Biochemist: The target is the ATPase component of an ABC superfamily cytochrome c biogenesis transporter from Enterobacterales.

Target sequence: MLSAQQISCHRQNRILFQQLNFTVLPEQILQVEGPNGAGKTTLLRMMAGLLKPDEGDILWQEQPIDKLKEDFTRHLLYLGHKPAVKSLLTPYENLLFYYRMHHKEPEGERIWQALEEVSLIGYEDIPVCQLSAGQQRRANLARLWLSEATLWILDEPFTAIDVAGVNRLTERFHQHAKQGGIILFTSHQAMSGHFGSLKLTGGYE

Starting minibinder: SRDVRRELEKAERYLEMARNGQLSLEEMEKAVGFFFVYAMRQLNAAADDGDEEIERLANEIYDTIVEILYILERLRQ

Modelled complex:
Amino acid sequence: MLSAQQISCHRQNRILFQQLNFTVLPEQILQVEGPNGAGKTTLLRMMAGLLKPDEGDILWQEQPIDKLKEDFTRHLLYLGHKPAVKSLLTPYENLLFYYRMHHKEPEGERIWQALEEVSLIGYEDIPVCQLSAGQQRRANLARLWLSEATLWILDEPFTAIDVAGVNRLTERFHQHAKQGGIILFTSHQAMSGHFGSLKLTGGYE
Amino acid sequence: SRDVRRELEKAERYLEMARNGQLSLEEMEKAVGFFFVYAMRQLNAAADDGDEEIERLANEIYDTIVEILYILERLRQ
Repeated sequence: MLSAQQISCHRQNRILFQQLNFTVLPEQILQVEGPNGAGKTTLLRMMAGLLKPDEGDILWQEQPIDKLKEDFTRHLLYLGHKPAVKSLLTPYENLLFYYRMHHKEPEGERIWQALEEVSLIGYEDIPVCQLSAGQQRRANLARLWLSEATLWILDEPFTAIDVAGVNRLTERFHQHAKQGGIILFTSHQAMSGHFGSLKLTGGYE
Repeated sequence: SRDVRRELEKAERYLEMARNGQLSLEEMEKAVGFFFVYAMRQLNAAADDGDEEIERLANEIYDTIVEILYILERLRQ
């Protein structure tokens, strides 16, 4: 369970949100909506422990995330909307290091399956920097098919992918939630995948 | 960025210790796992912000732990 209790955010005398309360339970997928500049990315970073709210508390399993530290981040997958992969490595190598960094024997078949889900078969041996922008974005998303993190916090994960990609990502979200997972994501437009919604109205001054 | 620079310095110390045979396999495993999660989280946020300094530092942490990982894997063979 991930909770925000009366969190506030002030930016240069603007109030992005004030005394915001919400909870995301196991099996829930919550979409954060609002205009650009409404504080969507800021909210996600607060919930991911990358930014401290000006007021209020953020709780994971009913404990403050700033007390949990590594115990919180161990359950967390955070993805921004821009690709954050090692550009000189191939898509396969990026996923291989994910396994090795977590002290796991590489499972090549799972890596191939993840690359298939994001339509990168045939490009697995090409450095990411040589791929199209869309392919680089799909390389970043491939970790969703390998992650064991319970909590996913994803910034604009549906942006600039085709209809088939949207359908596969939506299905992956529902599969993760069905397994007890928790997903918090932003979108530029409301997604029609039967997700919960939290609307941010924008700054007040 | 002070915090990220501090974590990079820690990662570099771990690499030096690993090269000198001063870390157990378990210590190297824990260091690689921790710094990978830290670096990837910082890299994702920095890329979105266009914060080139944090992005550079996070990549340096990543590259540092890859070298520790290579040492670890050689010792496991």

All structures and binding outcomes here are predictions, with no experimental measurements behind them.

What does the binder mutation Y62Q do?

Structural biologist: Y62 sits in helix 3, but its contacts are unknown because the starting design has no reliable placement on the target. The mutation comes out behind in the prediction. The variant cannot be placed either, so no contact explains the result, and the start remains the parent sequence.

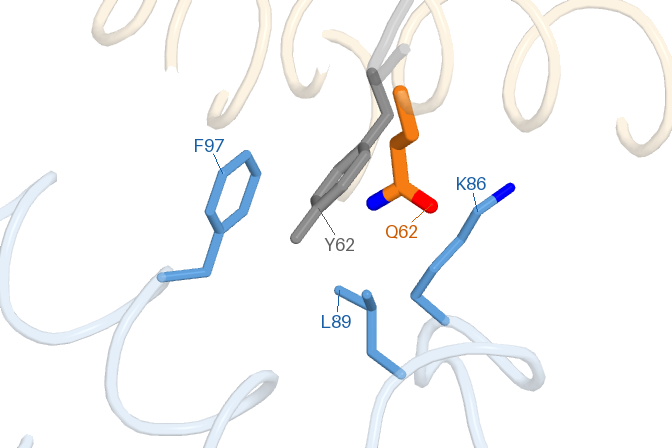
Binder mutation Y62Q near target K86, L89 and F97, with the old side chain gray, the new one orange and target residues blue. Each close-up shows one of several predicted models, with close polar atoms joined by dashes; the description keeps to bonds found in a majority of the models.

Biochemist: What about A45V+I65T?

Structural biologist: These lie in helices 2 and 3, again without known contacts. The pair is favored by the calculation and becomes the parent sequence. The binder now has a defined position, with V45 against target L50 and T65 against target M101. Valine may fill space that alanine leaves, and threonine may fit where isoleucine is too bulky, but their contributions cannot be separated.

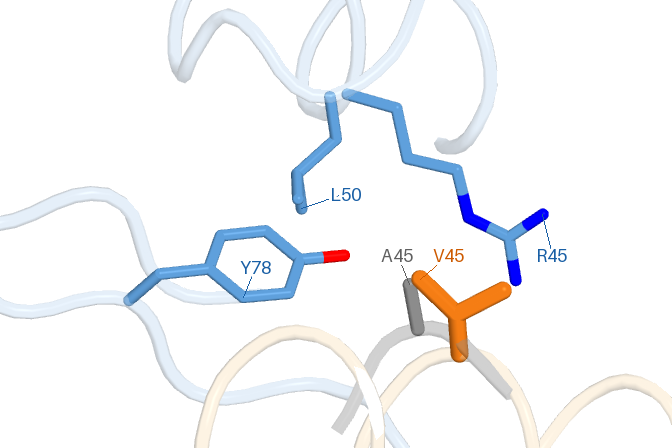
Binder mutation A45V with target R45, L50 and Y78.

Biochemist: How does N44A fare?

Structural biologist: N44, in helix 2, hydrogen-bonds to the backbone of target Y78 and G80 and touches both, plus L79 and A84. The predicted effect is strongly positive, and the mutation is kept. A44 touches only target Y78, while binder V66 loses contact with target M101. Since contacts are lost, the explanation is indirect: asparagine may crowd this spot, or its hydrogen bonds may not repay the cost of shedding water.

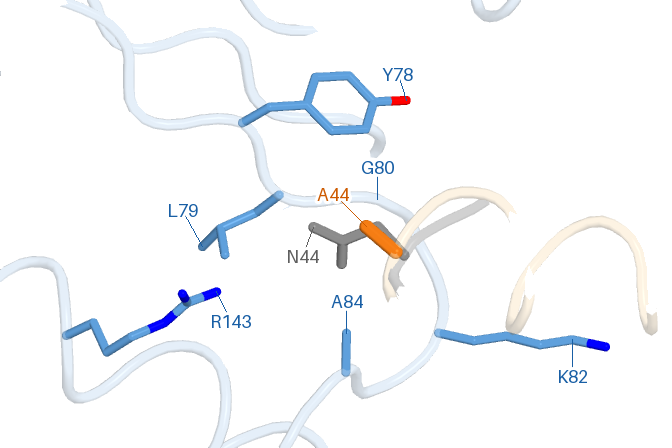
Binder mutation N44A with target Y78, L79, G80 and A84.

Biochemist: And reversing a charge with D63K?

Structural biologist: D63, in helix 3, forms a salt bridge with target K86. The mutation is heavily disfavored by the calculation, so aspartate stays. The binder loses its defined position, plausibly because attraction gives way to repulsion between two lysines.

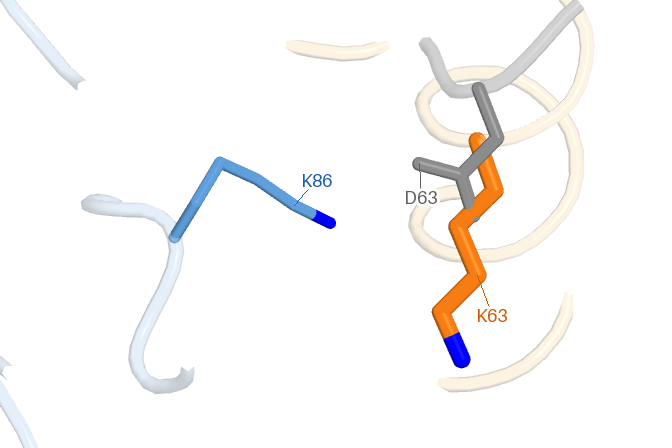
Binder mutation D63K with target K86.

Biochemist: What happens with F36Q+N59E?

Structural biologist: F36, in helix 2, nestles against target Y98, M101 and H102, while N59, in helix 3, hydrogen-bonds to target K86. This step comes out far behind the parent sequence in the prediction and is dropped. No dependable complex emerges. Losing the aromatic packing is a plausible cause, though N59E may contribute.

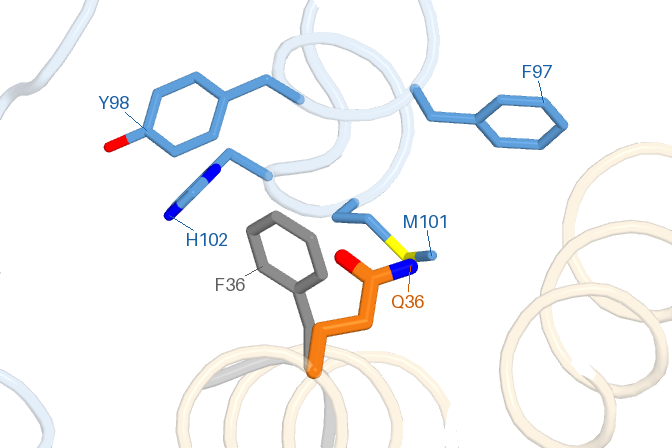
Binder mutation F36Q, overlaid on the parent sequence's pose, with target F97, Y98, M101 and H102.

Biochemist: What does A47Q change?

Structural biologist: A47, in helix 2, only grazes target K82 and P83. The predicted effect is negative, so alanine stays. Q47 does gain a hydrogen bond to the backbone of target A84, but perhaps that cannot pay for immobilizing a long polar side chain.

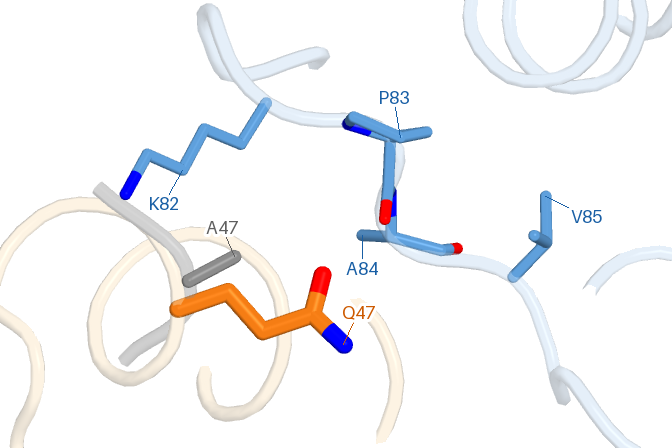
Binder mutation A47Q with target K82, P83, A84 and V85.

Biochemist: And E29S?

Structural biologist: E29, in helix 2, rests against target H103. The prediction is essentially unchanged, and the parent sequence is retained. Serine only brushes that histidine, and binder V66 regains contact with target M101. The glutamate's packing seems to matter little.

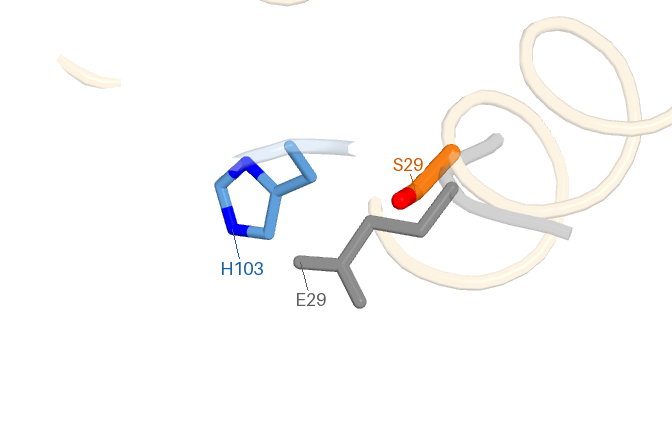
Binder mutation E29S with target H103.

Biochemist: How about N59Q+T65L, both in helix 3?

Structural biologist: N59 supplies the hydrogen bond to target K86, and T65 touches target M101. The pair is strongly disfavored by the calculation and set aside. The variant has no trustworthy placement. Both side chains grow, so glutamine might misalign the hydrogen bond or leucine might crowd the methionine.

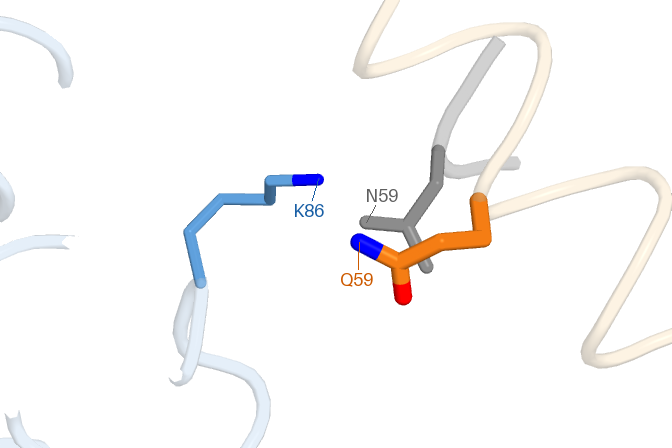
Binder mutation N59Q with target K86.

Biochemist: What comes of D63E+Y70W?

Structural biologist: D63 pairs with target K86, while Y70, further along helix 3, lightly contacts target F97 and R100. The predicted effect is sharply negative, and neither mutation is kept. The binding mode becomes uncertain even though the charge is preserved. The salt bridge may need aspartate's shorter reach, or tryptophan may be too large.

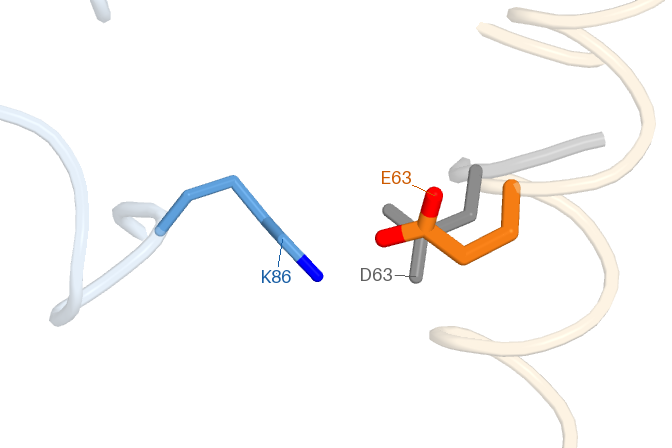
Binder mutation D63E with target K86.

Biochemist: And V45I+D49Q in helix 2?

Structural biologist: V45 lies against target L50, and D49 makes a salt bridge with target R45. In the prediction this step comes out far behind, so the parent sequence stands. There is no reliable complex to inspect, but removing the negative charge, enlarging the valine, or both could be responsible.

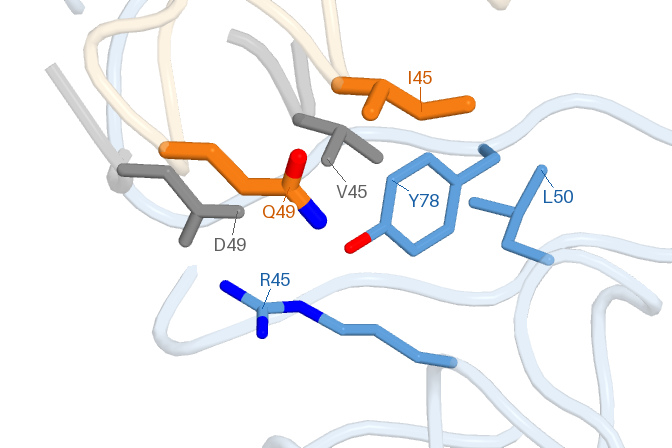
Binder mutations V45I+D49Q with target R45, L50 and Y78.

Biochemist: What does V45L do alone?

Structural biologist: It replaces the same valine beside target L50. Leucine is disfavored by the calculation and is not carried forward. It touches target R45 as well as L50, but binder R41 loses its packing against target L76. The larger side chain may disturb the fit of its neighbors.

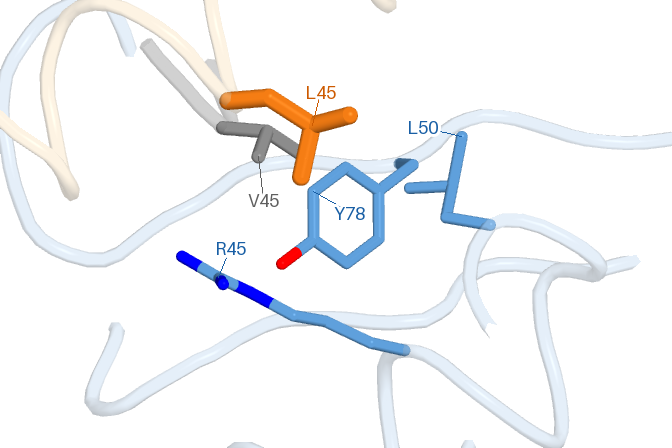
Binder mutation V45L with target R45, L50 and Y78.

Biochemist: How does Y62F+L69M compare?

Structural biologist: In helix 3, Y62 contacts target K86 and M101, and L69 contacts target F97, R100 and M101. The predicted effect is strongly negative, so both original residues stay. F62 now meets target K86 and F97, while M69 keeps F97 and R100. Neither reaches target M101, which suggests that covering it matters, although neither mutation can be singled out.

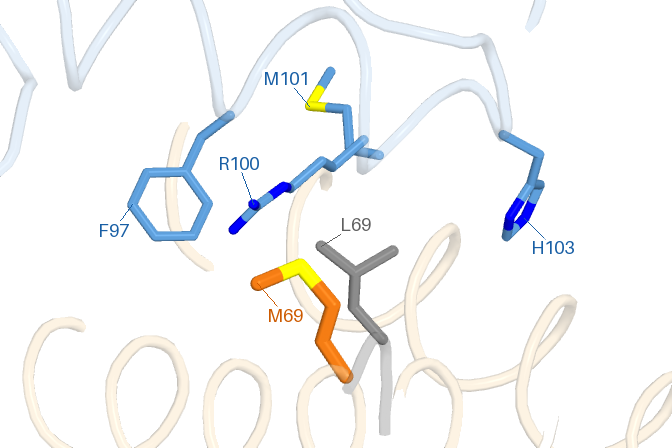
Binder mutation L69M with target F97, R100, M101 and H103.

Biochemist: What about F36N+L69E?

Structural biologist: F36 covers target Y98, M101 and H102, and L69 covers target F97, R100 and M101. The pair comes out far behind in the prediction and is discarded. The binder can no longer be placed with confidence, probably because polar side chains suit this largely hydrophobic patch poorly.

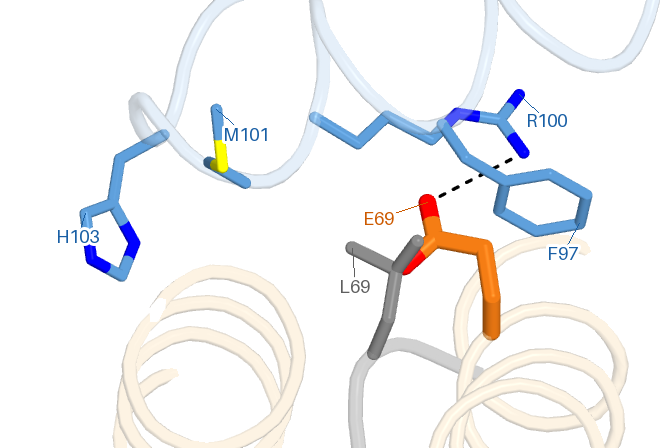
Binder mutation L69E with target F97, R100, M101 and H103.

Biochemist: And V37N?

Structural biologist: V37, in helix 2, makes only glancing contact with target T73 and L76. The mutation is strongly favored by the calculation and joins the parent sequence. N37 hydrogen-bonds to target H102. Binder R41 also shifts onto target T73, giving up its packing with L76 and a hydrogen bond to the backbone of A48. Asparagine probably satisfies polar groups that valine cannot.

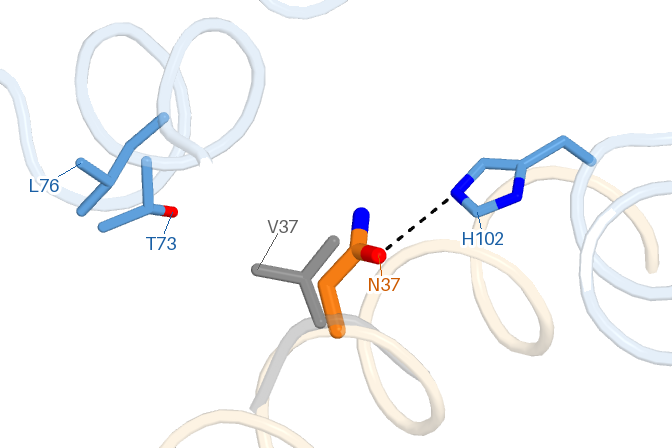
Binder mutation V37N with target T73, L76 and H102.

Biochemist: What happens with D3E+R41M?

Structural biologist: D3, in helix 1, has no consistent target contact, while R41, in helix 2, lies against target L50, T73 and Y78. This step comes out ahead in the prediction, and both mutations are kept. E3 forms a salt bridge with target K69, and M41 settles among target A48, L50, L76 and Y78. Binder E7 also gains a salt bridge to target K69, binder F34 packs against that lysine, and binder K30 meets target R74. Glutamate's longer reach and methionine's uncharged, hydrophobic chain may both help, but neither is tested alone.

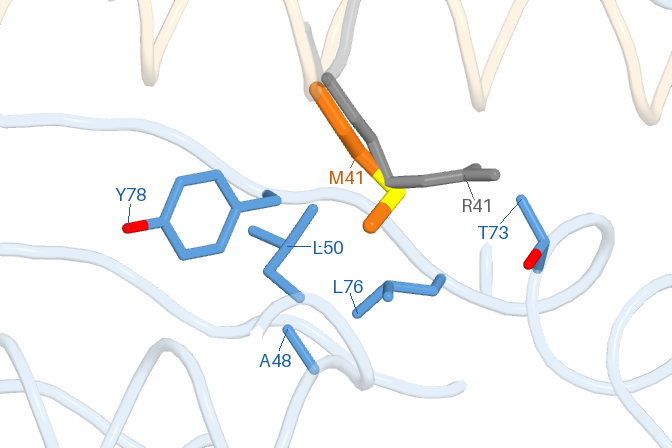
Binder mutation R41M with target A48, L50, T73, L76 and Y78.

Biochemist: Which design is best overall?

Structural biologist: The one carrying D3E+V37N+R41M+N44A+A45V+I65T. It comes out far ahead of the start in the prediction, with a confidently modelled interface.

Final sequence: SREVRRELEKAERYLEMARNGQLSLEEMEKAVGFFFNYAMMQLAVAADDGDEEIERLANEIYDTTVEILYILERLRQ

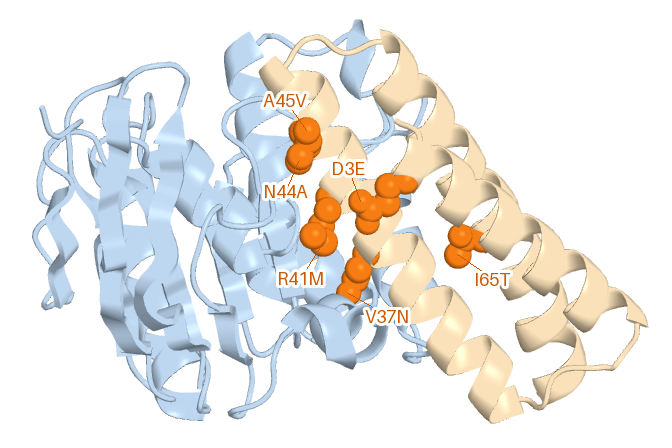
The whole final complex, with the target pale blue, the binder pale orange and side chains that differ from the start as orange spheres.

Biochemist: So what does this target want from a binder?

Structural biologist: The predictions favor close packing on two hydrophobic patches. Around target L50 and Y78, that means a flexible nonpolar residue such as methionine at binder position 41, a small alanine at 44 and a compact valine at 45. Around target F97, Y98 and M101, they favor keeping the binder's aromatic F36 and Y62, aliphatic L69 and modestly sized T65. Much of the evidence for this second patch comes from paired mutations, so individual roles are less certain.

Between the patches, the predictions favor a short hydrogen-bonding side chain at binder position 37. In the final model, N37 bonds to target H102 and to the backbone of T73, R74 and L76. Acidic binder residues meet the target's surrounding positive charges: D63 pairs with K86, D49 with R45, E3 and E7 with K69, and E73 with R100. Binder N59 adds a hydrogen bond to target K86, while position 29 appears tolerant.

The calculations argue against lysine at binder position 63 and against larger side chains at 44, 45 and 47. They also disfavor the combinations that put polar residues at 36 or 69, or that pull the binder off target M101. An extra hydrogen bond alone does not ensure stronger predicted binding: it accompanies a gain at 37, yet alanine is preferred at 44 and 47.